Biochemist: The target is the ribosomal silencing factor RsfS from Cyanophyceae: MPAPAGDPIYCMALSAARAAEEKKGGDIVLLDVSQVSTLADYFLLVSGYSLTQVRAIARAIEEKVWDEWKQTPRRIEGQESASWILIDYADLIVHVIMQQERDYYDLESFWIQAQRVDLPIAG

The starting nanobody, numbered sequentially, is: QWQLVESGGGLVQAGGSLRLSCTASGRISSIGIMGWYRQTAGNEREWVAFITSSGKTTYADSVKGRFTISRDNAKNTVYLQMNSLKPEDTAVYYCARGYFPSPHPALADYWGQGTPVTVSS

Folding the sequences together gives this model.
Amino acid sequence: MPAPAGDPIYCMALSAARAAEEKKGGDIVLLDVSQVSTLADYFLLVSGYSLTQVRAIARAIEEKVWDEWKQTPRRIEGQESASWILIDYADLIVHVIMQQERDYYDLESFWIQAQRVDLPIAG
Amino acid sequence: QWQLVESGGGLVQAGGSLRLSCTASGRISSIGIMGWYRQTAGNEREWVAFITSSGKTTYADSVKGRFTISRDNAKNTVYLQMNSLKPEDTAVYYCARGYFPSPHPALADYWGQGTPVTVSS
Repeated sequence: MPAPAGDPIYCMALSAARAAEEKKGGDIVLLDVSQVSTLADYFLLVSGYSLTQVRAIARAIEEKVWDEWKQTPRRIEGQESASWILIDYADLIVHVIMQQERDYYDLESFWIQAQRVDLPIAG
Repeated sequence: QWQLVESGGGLVQAGGSLRLSCTASGRISSIGIMGWYRQTAGNEREWVAFITSSGKTTYADSVKGRFTISRDNAKNTVYLQMNSLKPEDTAVYYCARGYFPSPHPALADYWGQGTPVTVSS
């Protein structure tokens, strides 16, 4: 799935994905959910492997998106438990998830119906 | 366009049972998940249970073993069977649809109007 050039929400998602990669986030996936969800155009999913890392990834994303786009989240959920942190930027929702939660909910089975979007990152 | 209508709430004594129903205007087998949340006064909505399109079920710890979520695709309906009810289960129960199974209420994109359940001691 080719990257949608010139889409500012895609560009913000790419910034978030790069922040996650810098903090060693795994299995980074961008989904176009506009045809399957009314909440946003894109979901960005990032796996973390410890609660400390999930928090660090979420903070790094927040900082980079602010630095590059001057956007703050409308809300952030799950910061205290850190098993699944949700960062809501309206048209983009970022999910920073412990890998075991990602496996428990079998999230891979749900993105088949969404359009996976290419990210130019090491992954 | 999805519309969700809950029914089956009411007043019940502790130890009793209720069955909630949620009828959807969209096909429940097509995408995403259906679930139940509940809300007490002054608190945020709390996840209760999910059922996926493939029939997999997941429950919050507080209801595991007492509540059962199920679905009937022919009737486009999801059910919540609530057994061994406790006063702590008193809440407004909301049916919801989301793309991902998640305890975060922010990830539900369609909500019903809610059906109140009161469990008396």

Structural biologist: All structures and binding outcomes here are computed, not measured.

Biochemist: In the binder's CDR3, Y110 rests on target T38. Is the Y110W variant predicted to bind less or more avidly than the start?

Structural biologist: Less avidly. No reliable pose emerges, so I can only suggest that the larger ring fits poorly.

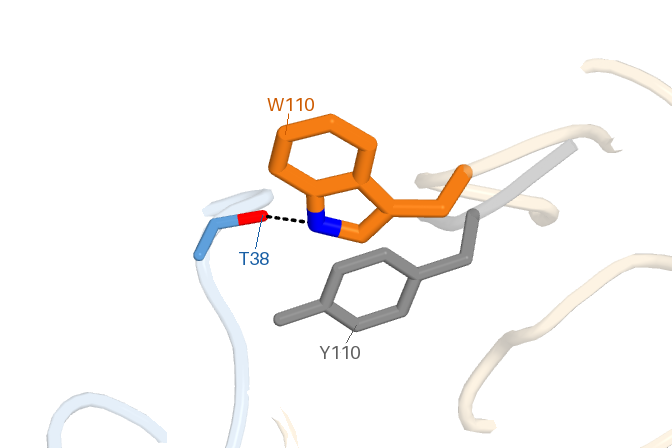
Y110W beside target T38, with the old side chain gray, the new one orange and the target blue. Each close-up shows one of several predicted models, with close polar atoms joined by dashes; the text counts only contacts that most of the models share.

Biochemist: CDR3's H104 contacts target E77, W84 and L86, hydrogen-bonding to E77 and the W84 backbone. With H104S, would predicted binding get stronger?

Structural biologist: No, it is expected to weaken, and the pose is uncertain. Serine is probably too short to replace the ring's packing and hydrogen bonds.

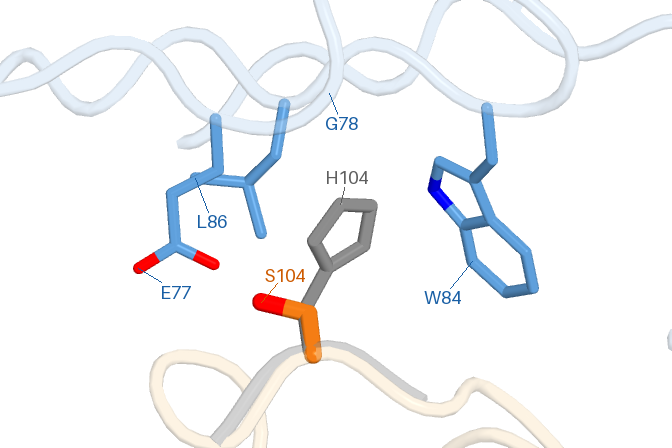
H104S laid onto the earlier pose, with target E77, G78, W84 and L86.

Biochemist: Its neighbour P103 lies against target W84 and Y105. What does P103F do to the interaction?

Structural biologist: It loosens the modelled interaction, leaving no dependable pose. Proline may hold a loop shape that phenylalanine cannot.

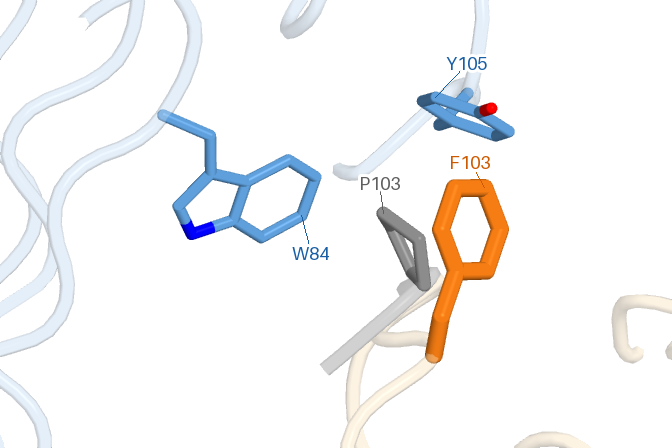
P103F with target W84 and Y105.

Biochemist: CDR3's Y99 touches target V33, V36 and F43 and hydrogen-bonds to the F110 backbone. Would Y99F tighten or loosen the grip?

Structural biologist: Tighten it, by prediction, making this the running best. The ring loses the hydrogen bond but keeps its packing partners and adds target F110 and W111. This hydrophobic patch apparently prefers a ring without a hydroxyl. Elsewhere, binder T58 gains target Y105, while binder D109 and Y110 let go of target T38.

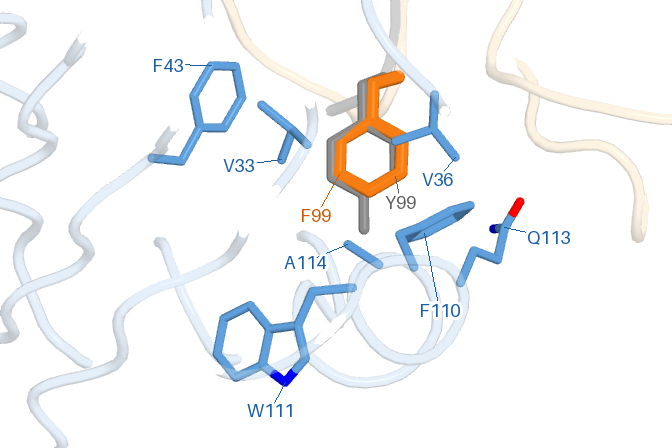
Y99F among target V33, V36, F43, F110 and W111.

Biochemist: CDR1's I31 now only grazes target Q113. Does the I31L variant bind less or more avidly than the running best?

Structural biologist: Less avidly, the prediction says. Leucine finds no lasting contact, and binder T52 loses target F110. Isoleucine's branching near the backbone may help position this loop.

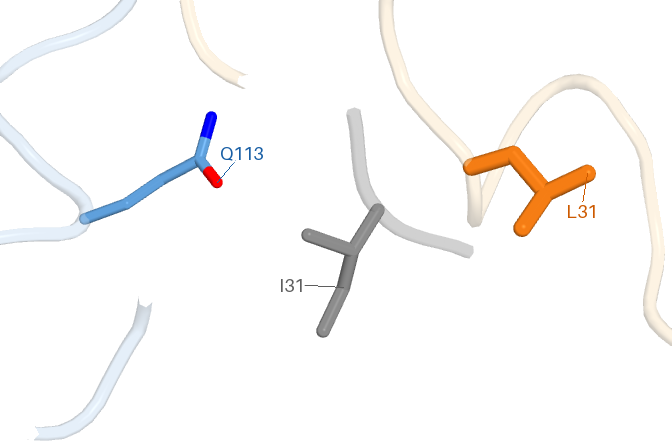
I31L near target Q113.

Biochemist: If the binder carried P103A, replacing the proline against target W84 and Y105, would binding strengthen?

Structural biologist: No, predicted binding weakens, without a trustworthy pose. Since small and large replacements both lose, proline's rigid ring probably matters more than size alone.

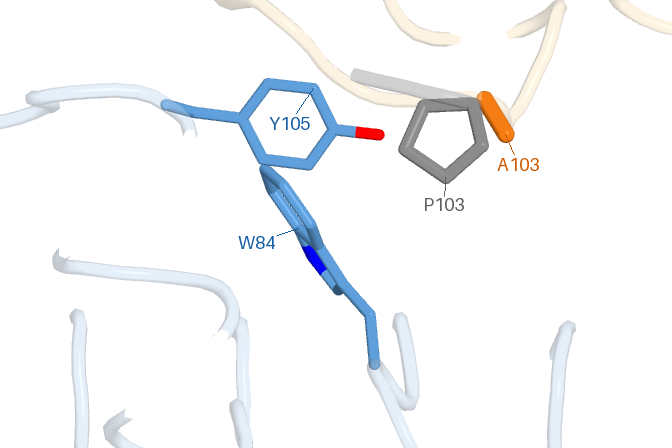
P103A laid onto the earlier pose, with target W84 and Y105.

Biochemist: CDR3's D109 currently leans on target L39. Say what D109L does to the interaction.

Structural biologist: It loosens the computed interaction. The pose is unresolved, but leucine cannot make side-chain hydrogen bonds, which this target loop may favor despite its own leucine.

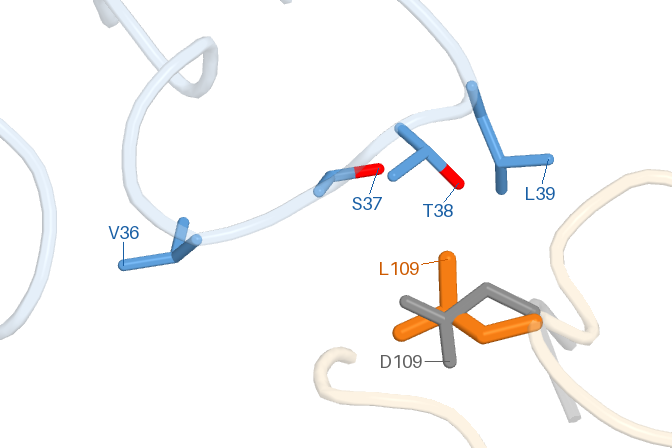
D109L beside target V36, S37, T38 and L39.

Biochemist: CDR1's I33 sits against target F110. Would I33V tighten or loosen the grip?

Structural biologist: It is predicted to tighten it, so I33V joins Y99F. Valine keeps that contact, binder I31 settles against target V36 and Q113, and binder D109 regains its hydrogen bond to the target's T38 backbone. The smaller side chain may let the binder seat better.

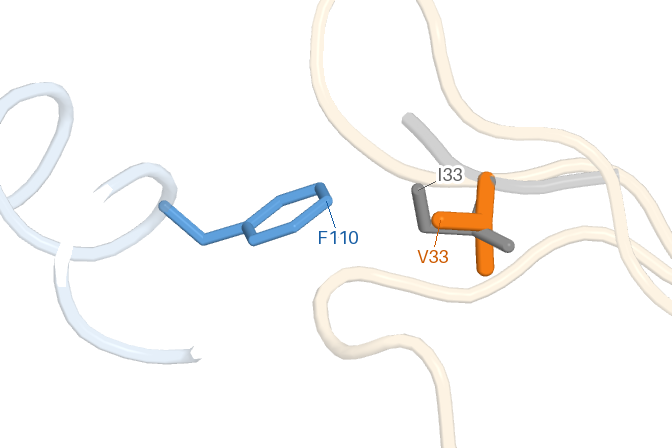
I33V against target F110.

Biochemist: CDR2's F50 has no consistent target contact. Is the F50Y variant a less or more avid binder?

Structural biologist: Less avid, as modelled, although tyrosine reaches target Y105. The contacts do not explain the loss.

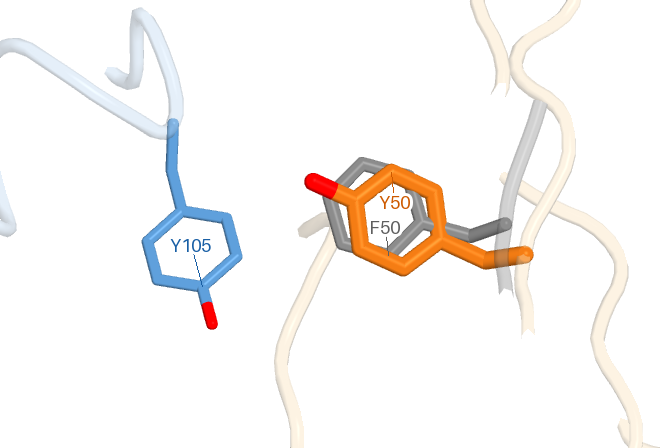
F50Y near target Y105.

Biochemist: Binder D109 now hydrogen-bonds to target S37 and T38, including the T38 backbone. Would D109G make binding stronger?

Structural biologist: No, predicted binding becomes far weaker, with no credible pose. Glycine removes the carboxylate that makes those bonds and probably also leaves CDR3 too flexible.

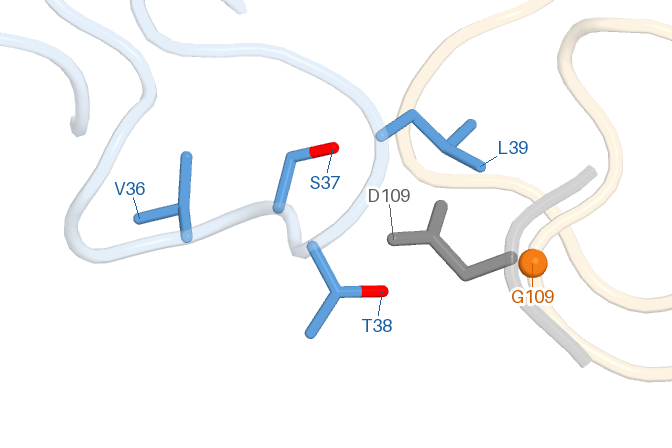
D109G beside target V36, S37, T38 and L39.

Biochemist: CDR3's F100 nestles among target F43, L45, H95, L107 and F110. What does F100L do to the interaction?

Structural biologist: It tightens the predicted interaction and is carried forward with Y99F and I33V. Leucine retains only target F43 and F110, so the contacts alone do not account for the gain. Perhaps a smaller, nonplanar hydrophobic group fits with less strain.

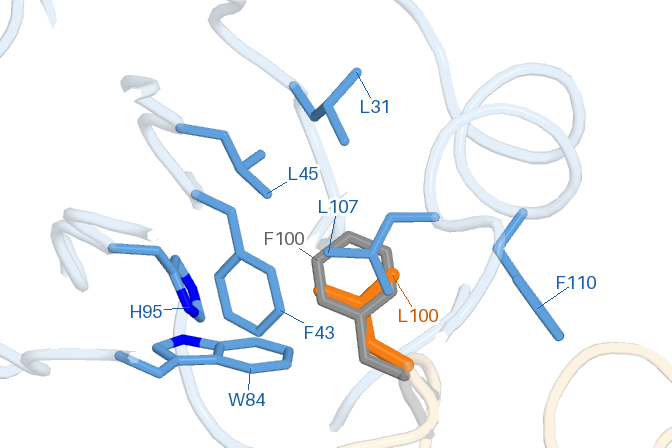
F100L among target F43, L45, H95, L107 and F110.

Biochemist: With that leucine against target F43 and F110, would L100T tighten or loosen the grip?

Structural biologist: Loosen it, according to the prediction. Threonine hydrogen-bonds to target W111 instead, while binder F99 gains target W111 and loses F43. A polar bond seems a poor trade for hydrophobic packing here.

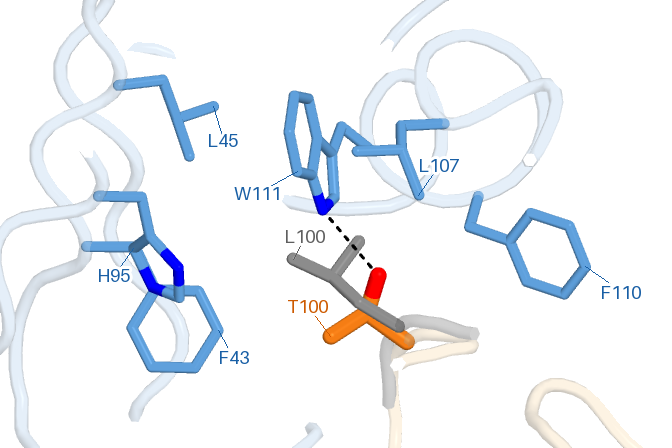
L100T with target F43, F110 and W111.

Biochemist: The binder's own L107, in CDR3, touches target L39, W84, L86 and H95. Does the L107I variant bind less or more avidly?

Structural biologist: It is expected to bind less avidly. Isoleucine keeps target H95 and picks up F43, but loses the others. Moving the branch point likely spoils the fit against the target's strands.

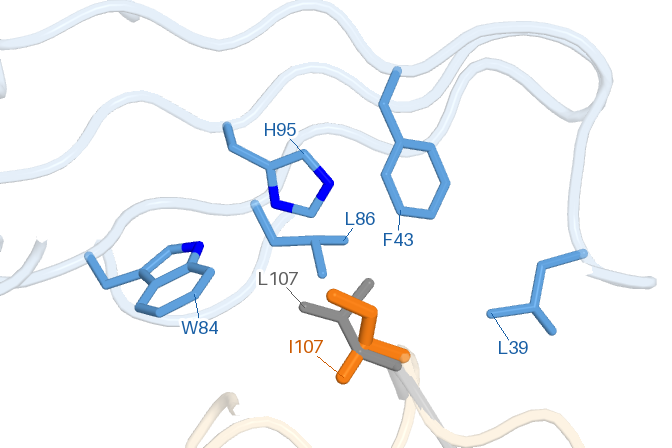
L107I among target L39, F43, W84, L86 and H95.

Biochemist: In the running best, binder F50 now meets target Y105. Would F50I strengthen binding?

Structural biologist: No, computed binding weakens. Isoleucine still touches target Y105, but binder L100 loses target F110. Since tyrosine also loses here, a plain phenyl ring may best support the surrounding interface.

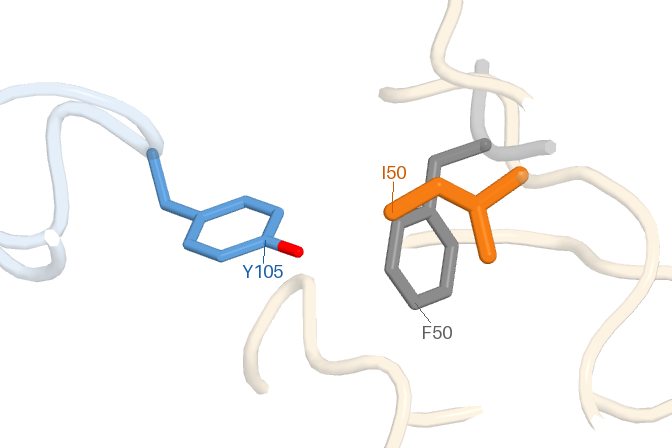
F50I beside target Y105.

Biochemist: Binder P103 still rests on target W84 and Y105. Say what P103H does to the interaction.

Structural biologist: It loosens the modelled interaction. Histidine hydrogen-bonds to target Y105 but gives up proline's packing. Binder L100 gains target W84, while binder F50 loses target Y105. As with phenylalanine and alanine, the likely cost is proline's shape and rigidity.

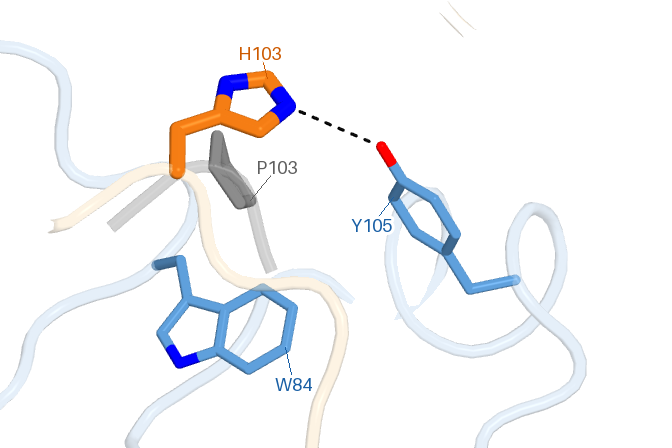
P103H with target W84 and Y105.

Biochemist: Y59, in the binder's CDR2, just brushes target Y104. Would Y59K tighten or loosen the grip?

Structural biologist: The predicted grip tightens, and the substitution is kept. The backbone of K59 hydrogen-bonds to target Y104. No salt bridge appears for this lysine, so the benefit may come from backbone placement rather than charge.

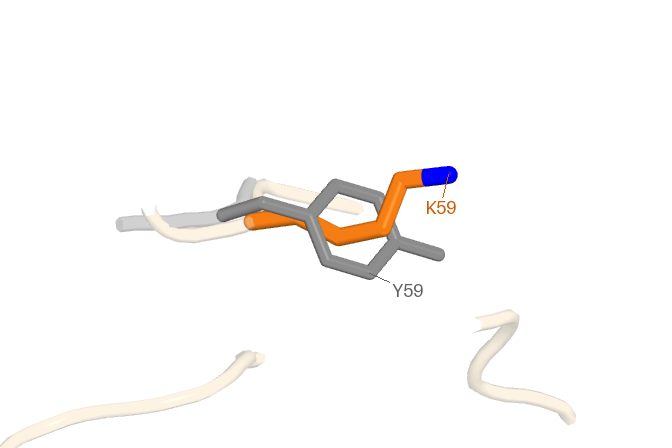
Y59K, with no target residue close enough to be drawn.

Biochemist: Which variant is best overall?

Structural biologist: I33V/Y59K/Y99F/F100L. It is predicted to bind far better than the start, with moderate confidence in the modelled interface. Its sequence is: QWQLVESGGGLVQAGGSLRLSCTASGRISSIGVMGWYRQTAGNEREWVAFITSSGKTTKADSVKGRFTISRDNAKNTVYLQMNSLKPEDTAVYYCARGFLPSPHPALADYWGQGTPVTVSS

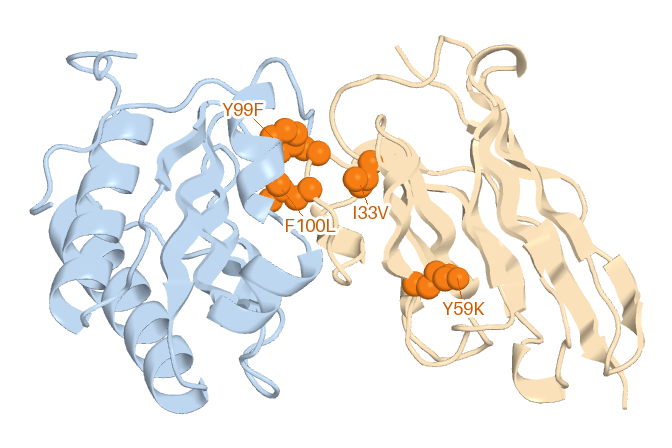
The whole final complex, with the target pale blue, the binder pale orange and the side chains that differ from the start as orange spheres.

Biochemist: What does this target want from a binder?

Structural biologist: The predictions favor a closely fitted, largely hydrophobic CDR3. That means phenylalanine at 99 and leucine at 100 against target F43 and F110, proline at 103 against target W84 and Y105, and leucine at 107 against target W84, L86 and H95. They also favor polar anchors: histidine at 104 for the target's W84 backbone and aspartate at 109 for its T38 backbone, with binder Y110 alongside.

Outside CDR3, the preferred binder residues are isoleucine at 31, valine at 33, phenylalanine at 50 and lysine at 59. The predictions argue against replacing the proline at 103, removing the hydrogen-bonding groups at 104 or 109, putting hydroxyls at 50, 99 or 100, enlarging the ring at 110, or treating leucine and isoleucine as interchangeable.